Researcher: The target is a phage tail assembly protein from Xanthobacter, or possibly one domain of it. Its site combines strands with a helical surface, and the binder is a nanobody, with each chain numbered sequentially.

Target: MASTTITLDEPVLGHGGEIRTLTVREPKGHEFFEFGEPFSHARNPDGTIYSIEIDGVLKKYVAACVENAGEPELMRLCLADAMAVKDAVLGFFTGARLKNSAKSATS

Starting binder: QVQLVESGGGLVQAGGSLRLSCAASGSDISTISMGWYRQAPGKQRELVAAILGRSTIGYADSVKGRFTLSRDNAKNTVYLQMNSLKPEDTAVYYCNVLGMDEYWGQGTQVTVSS

Structure prediction before any mutation:
């Protein structure tokens, strides 16, 4: 199971002292079945498309996948660090799509 | 309606470079998850590079370190810079919105000779 480490621009104080890094693990399959896609696209009636970050879903993945911090610490992250956590979660979904596509292409 | 037009393909010797373009019209793609796909004869279409949302980019292992995805929001265009090309990169290349199946264009042929 993969994980990534984020070095915080602005450390936050946790129960065991200062947190300088966050560990974000890859979402599990059962979490995907329960929470769903964290990012989607929709169409307007005129045929244009727009993106929807499904913030409620993304928040669930962040809460489940950040291993060394809870909601109080996460709520105190600066903007850049919060964006890095979001990007780490979304990066796992991109990676999973690329892995699945590569397996099909080699068959 | 949304249209995606691929261009920039061609014949190139192994070790060479090409830059593919995916020009979008009918919708702003600056925040849309986009992918570059390729399909070689007799094989399934494979995703080789993707941008999720504004900035999260990933690559298939077969192209990592050689291909670079970028997006120019002012031109509403996604690019794929392909360096160190190999004969196995020979395919028709397509772009599309990730997870959508109705915007496939005609693609652009890339042929890498030895």

Modeller: The binder's CDR1 and CDR3 loops meet the strands around target F39, H41 and I49, while CDR2 and part of the framework face the helical surface, from target L90 to A105. These structures and binding effects, however plausible, are computed rather than measured.

Researcher: Following T31→S in CDR1, how does the binder compare with the starting design?

Modeller: It is predicted to bind comparably, so T31 stays. Either residue hydrogen-bonds to target S51 through its own backbone, which may explain why threonine's methyl group matters little.

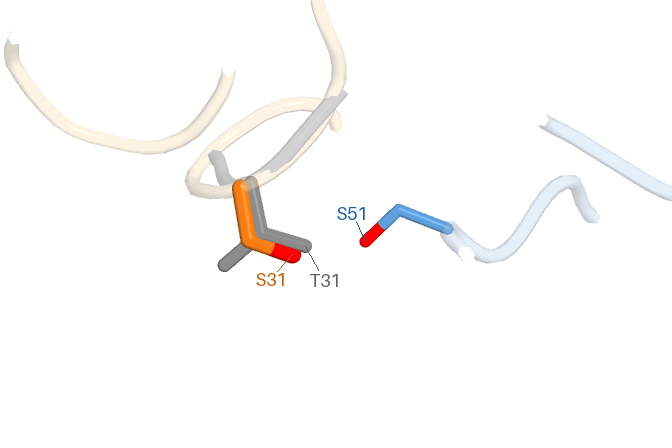
T31→S is shown beside target S51, with the old side chain gray, the new one orange and the target blue. Dashes in these pictures mark polar contacts in a single prediction; the text counts only contacts that most of the models share.

Researcher: Does T56→V in CDR2 make the binder less effective?

Modeller: No, it is predicted to be more effective, and becomes the running best. Threonine only grazes the helical surface, whereas valine packs against target D87 and L90. Exchanging a hydroxyl for a methyl at similar size probably suits the nonpolar leucine.

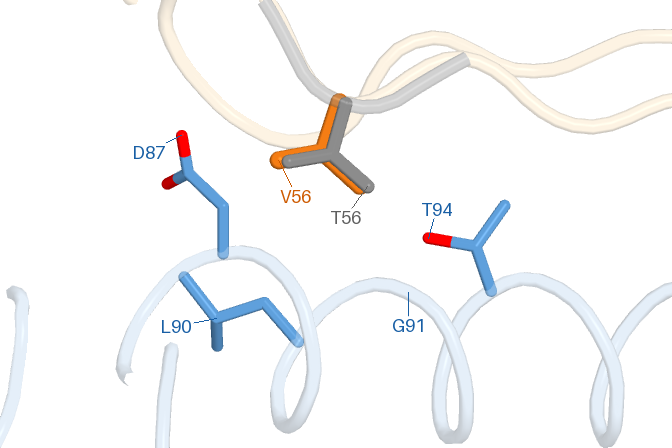
T56→V is shown with target D87, L90, G91 and T94.

Researcher: Were the binder to carry S27→T in CDR1 and A50→R in CDR2, how would it fare?

Modeller: Far worse, in the prediction, so neither is kept. Binder S27 rests on target T48 and hydrogen-bonds to the backbone of target I49, while binder A50 skims target T94. The variant cannot be placed reliably; arginine may be too bulky, but no contacts confirm that.

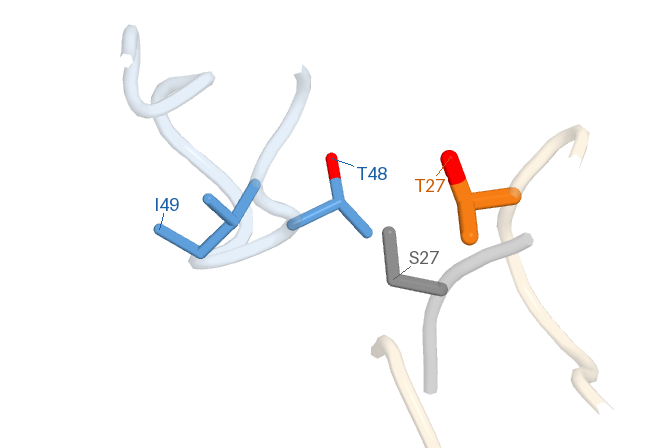
S27→T is shown with target T48 and I49.

Researcher: After S33→A in CDR1 and A50→V, how does binding compare with the running best?

Modeller: Predicted binding improves, and both carry forward. Binder A33 gives up serine's side-chain hydrogen bond to target H41, keeps the backbone one and packs on target F39. Binder V50 reaches target T94 and L98, and binder L52 also settles against that threonine. Closer nonpolar packing is a plausible cause, though neither replacement can be credited alone.

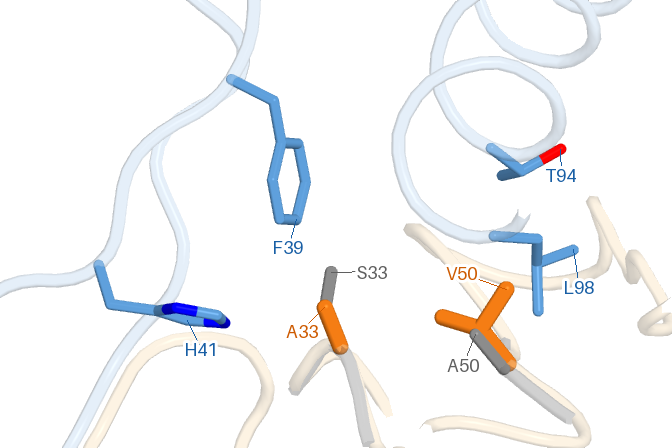
S33→A and A50→V are shown with target F39, H41, T94 and L98.

Researcher: Do L52→I and S55→N, both in CDR2, weaken binding?

Modeller: No, the modelled binding is about equal, and the running best stands. Isoleucine covers target F39, L90 and T94 as leucine does. Binder S55 only brushes target D87 and asparagine finds no lasting partner, so little seems at stake there.

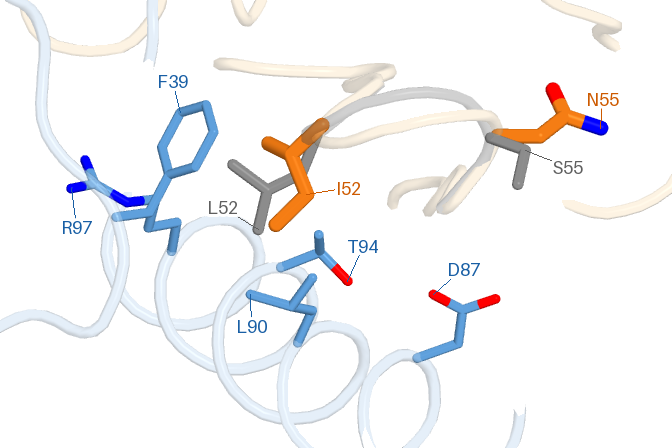
L52→I and S55→N are shown with target F39, D87, L90, T94 and R97.

Researcher: How would the binder fare with V50→A, plus E102→D in CDR3?

Modeller: It is expected to bind worse, so both are dropped. Alanine gives up valine's packing on target T94 and L98, and binder L52 loses its hold on that threonine. Aspartate preserves the salt bridge to target R43, which suggests the lost packing is the cost, although the replacements come together.

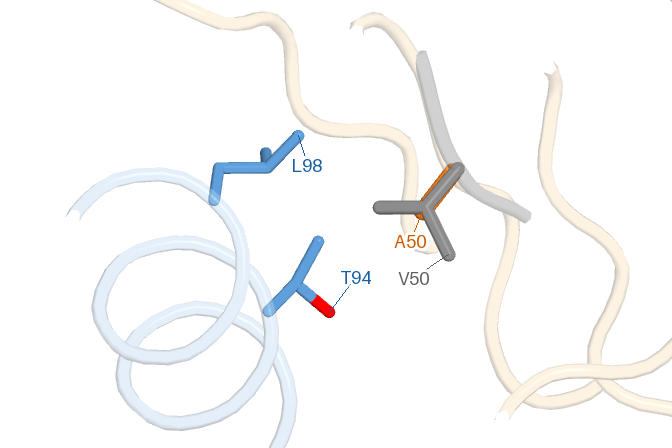
V50→A is shown with target T94 and L98.

Researcher: Following S27→E alone, how does the binder compare with the running best?

Modeller: It is predicted to bind worse, and S27 remains. Glutamate keeps serine's contacts with target T48 and I49, but binder V2 and I32 come away from target I49, and binder I32 also leaves target H41. The longer, charged side chain may unsettle its neighbours.

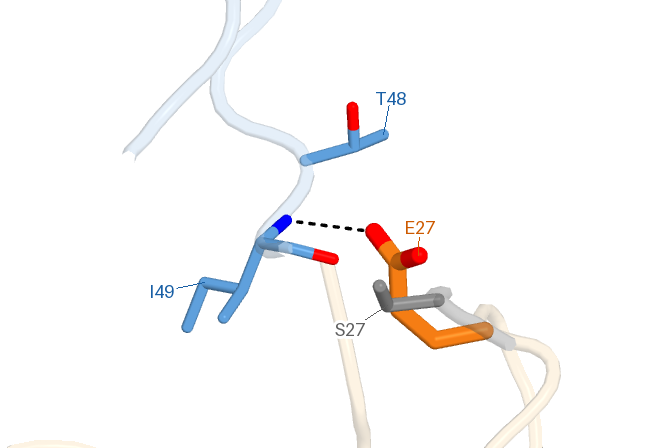
S27→E is shown with target T48 and I49.

Researcher: Do G58→L in CDR2 and Y103→Q in CDR3 render the binder less effective?

Modeller: Yes, far less by prediction, and neither is adopted. Binder G58 lies lightly against target T94 and L98, while binder Y103 hydrogen-bonds to target R43 and packs on target I49. Crowding by leucine or loss of the aromatic ring could matter, but the new complex is too uncertain to tell.

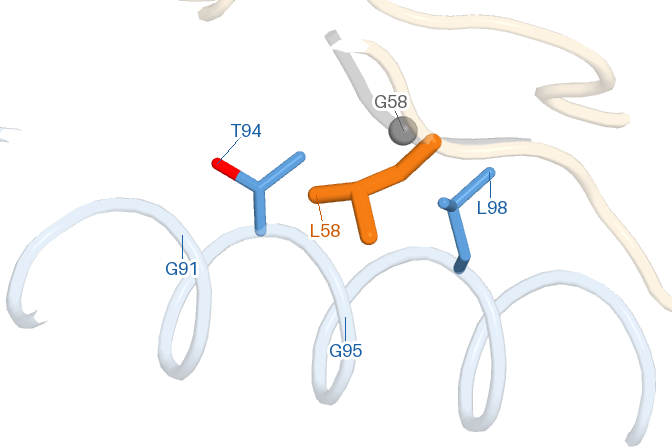
G58→L is shown with target G91, T94, G95 and L98.

Researcher: Were it to carry L52→I with V56→G, how would it do?

Modeller: Its computed binding is far worse, so the running best is unchanged. Isoleucine keeps target F39 and T94 but trades target L90 for F93, and glycine loses valine's packing on target D87 and L90. Since isoleucine is tolerated in an earlier round, removing the valine side chain is the likelier cause.

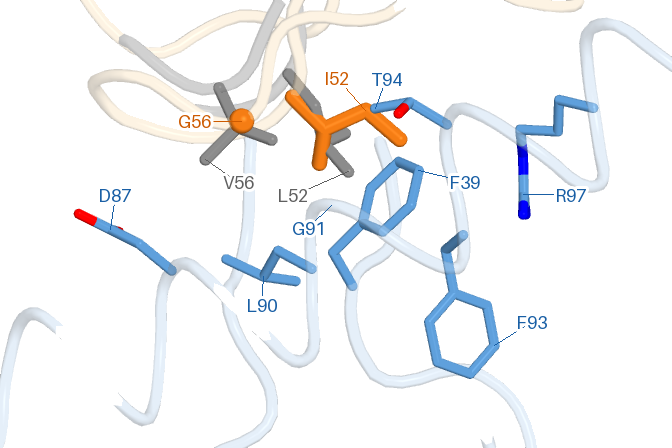
L52→I and V56→G are shown with target F39, D87, L90, F93 and T94.

Researcher: With I32→L in CDR1 and G53→S in CDR2, how does binding compare?

Modeller: It is predicted to be better, and both join the running best. Leucine keeps target I49 and Y50 but leaves target H41 and S51, and serine, like glycine, hardly meets the target. The gain may therefore lie nearby. Binder T31 now pairs backbone to backbone with target S51, the backbone hydrogen bond of binder A33 moves from target H41 to S51, and binder R54 gains a salt bridge to target E53.

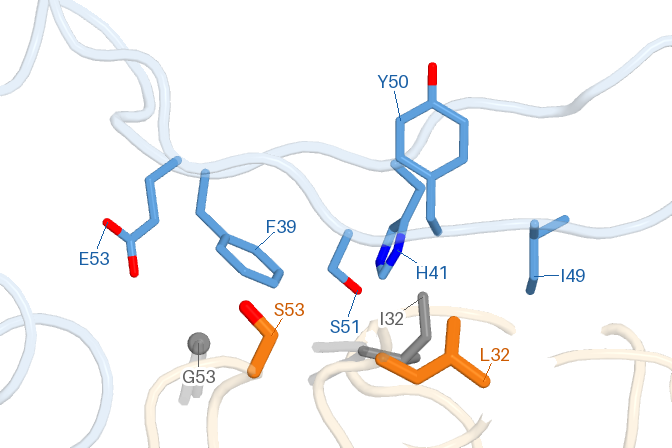
I32→L and G53→S are shown with target F39, H41, I49, Y50, S51 and E53.

Researcher: Is the binder less effective with R54→H and V56→F in CDR2?

Modeller: Yes, predicted binding falls sharply, and both are discarded. Histidine offers target E53 a hydrogen bond in place of arginine's packing and salt bridge. Phenylalanine lies on target G91 rather than D87. Histidine is mostly uncharged and phenylalanine may be too large for valine's place, so either could contribute.

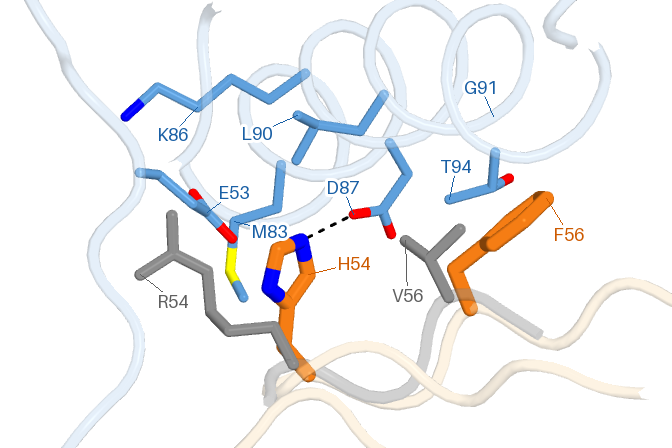
R54→H and V56→F are shown with target E53, D87, L90 and G91.

Researcher: How would S53→Y with R54→W fare against the running best?

Modeller: Worse, as modelled, so neither stays. Tyrosine merely grazes target E53, much as serine grazes target S51, and tryptophan makes no stable contact. Binder S55 gains a hydrogen bond to target D87 and binder V56 packs on target L90, apparently too little to offset losing arginine's salt bridge.

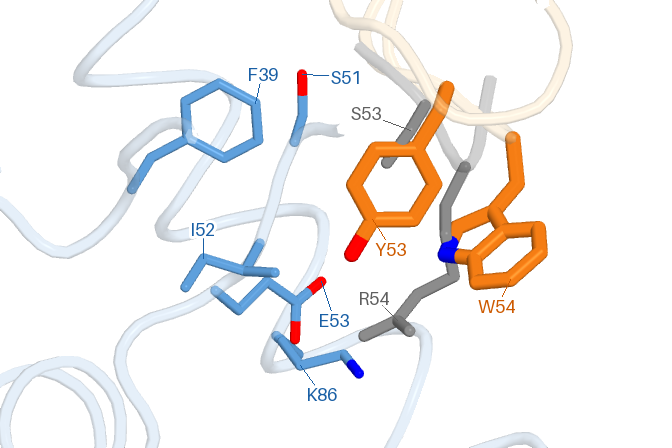
S53→Y and R54→W are shown with target F39, S51, I52, E53 and K86.

Researcher: Following T31→R in CDR1 and G99→D in CDR3, how does the binder compare?

Modeller: It is predicted to bind better and becomes the running best. Arginine keeps the backbone pairing with target S51 and adds packing on target Y50. Where glycine has no steady partner, aspartate packs against target R97 and forms a salt bridge with it. Binder L98 also gains target F39. Both replacements plausibly help, but their shares are unknown.

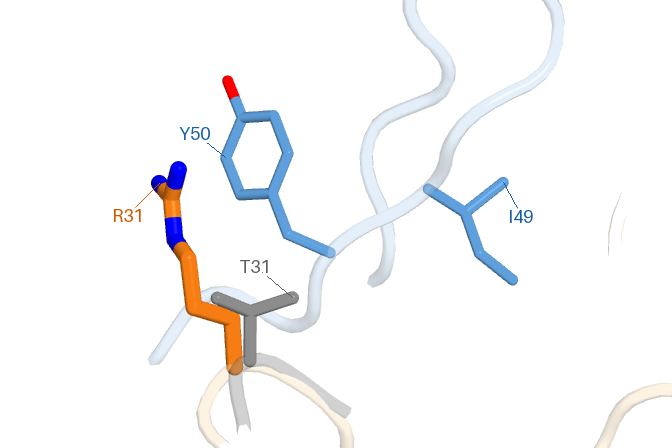
T31→R is shown with target I49 and Y50.

Researcher: Do S27→N and D99→E reduce its effectiveness?

Modeller: No, it is computed to bind about equally, so S27 and D99 stay. Asparagine keeps the hydrogen bond to the backbone of target I49 and adds packing on target T48, while glutamate retains the salt bridge to target R97. Conserving that polar chemistry seems sufficient, even though binder V2 leaves target I49.

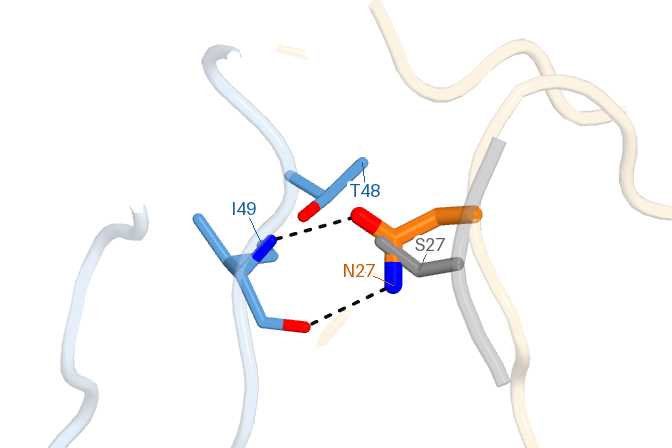
S27→N is shown with target T48 and I49.

Researcher: Were CDR1 to carry S27→L and L32→Q, how would the binder fare?

Modeller: Far worse binding is expected, and both are set aside. Binder L27 has no polar side chain to bond with the backbone of target I49. Binder Q32 makes such a bond, but sacrifices leucine's packing on target I49 and Y50. Binder Y103 also loses its hydrogen bond to target R43. The polar and nonpolar roles in this loop do not appear interchangeable.

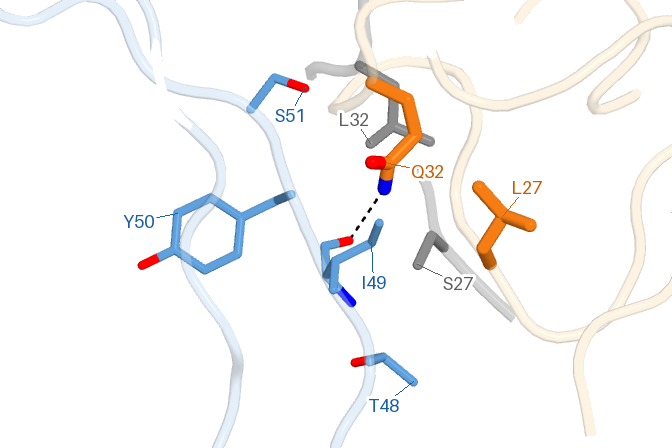
S27→L and L32→Q are shown with target T48, I49, Y50 and S51.

Researcher: After L98→F in the binder's CDR3, how does it compare with the running best?

Modeller: Predicted binding is comparable, and leucine is retained. Both residues pack on target F39 and R97 and hydrogen-bond through their backbone to target H41. The larger ring finds no new partner, which may be why it brings no advantage.

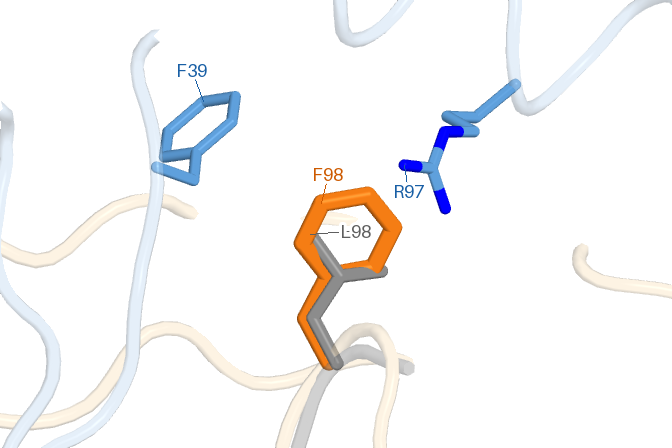
Binder L98→F is shown with target F39 and R97.

Researcher: Do M100→Q and Y103→F in CDR3 make it less effective?

Modeller: No, it is predicted to be about as effective, and neither is carried forward. Glutamine keeps methionine's packing on target H41 and adds target I49. Phenylalanine stays on target I49 but lacks the hydroxyl to bond with target R43. That bond may be dispensable, or the added packing may compensate.

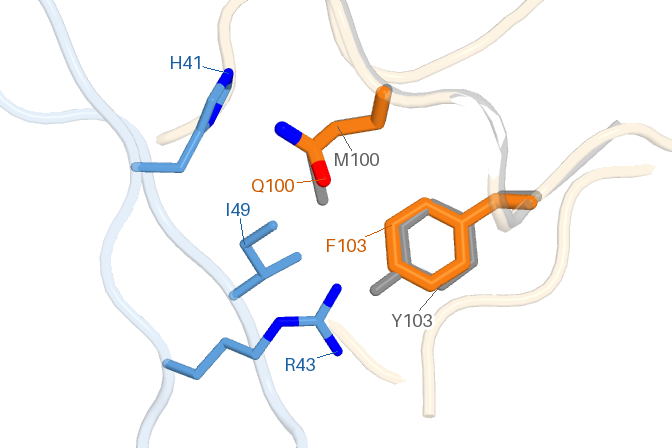
M100→Q and Y103→F are shown with target H41, R43 and I49.

Researcher: Which design is best overall?

Modeller: The one carrying T31→R, I32→L, S33→A, A50→V, G53→S, T56→V and G99→D. It is predicted to bind far better than the start, with a confidently modelled interface.

Its sequence is: QVQLVESGGGLVQAGGSLRLSCAASGSDISRLAMGWYRQAPGKQRELVAVILSRSVIGYADSVKGRFTLSRDNAKNTVYLQMNSLKPEDTAVYYCNVLDMDEYWGQGTQVTVSS

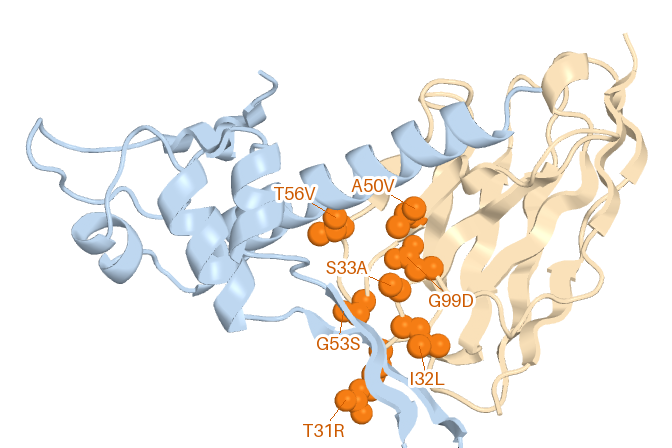
The final complex is shown with the target pale blue, the binder pale orange and the side chains that differ from the start as orange spheres.

Researcher: What does this target want from a binder?

Modeller: On the helical surface, the predictions favor medium-sized nonpolar side chains: binder V50, L52 and V56 against target L90, T94 and L98. Along the strands, they favor backbone hydrogen bonds from binder positions 31 and 33 to target S51, a small polar residue at binder 27, and packing from binder L32, A33, L98 and an aromatic ring at 103 over target F39, I49 and Y50. They also favor complementary charges, with binder R54 facing target E53 and D87, and acidic residues at binder 99 and 102 facing target R97 and R43.

They disfavor glutamate at binder 27. With less certainty, because those replacements come in pairs, they also argue against leucine at binder 27 or 58, glutamine at 32 or 103, losing the arginine at 54, and side chains much smaller or larger than valine at 50 and 56.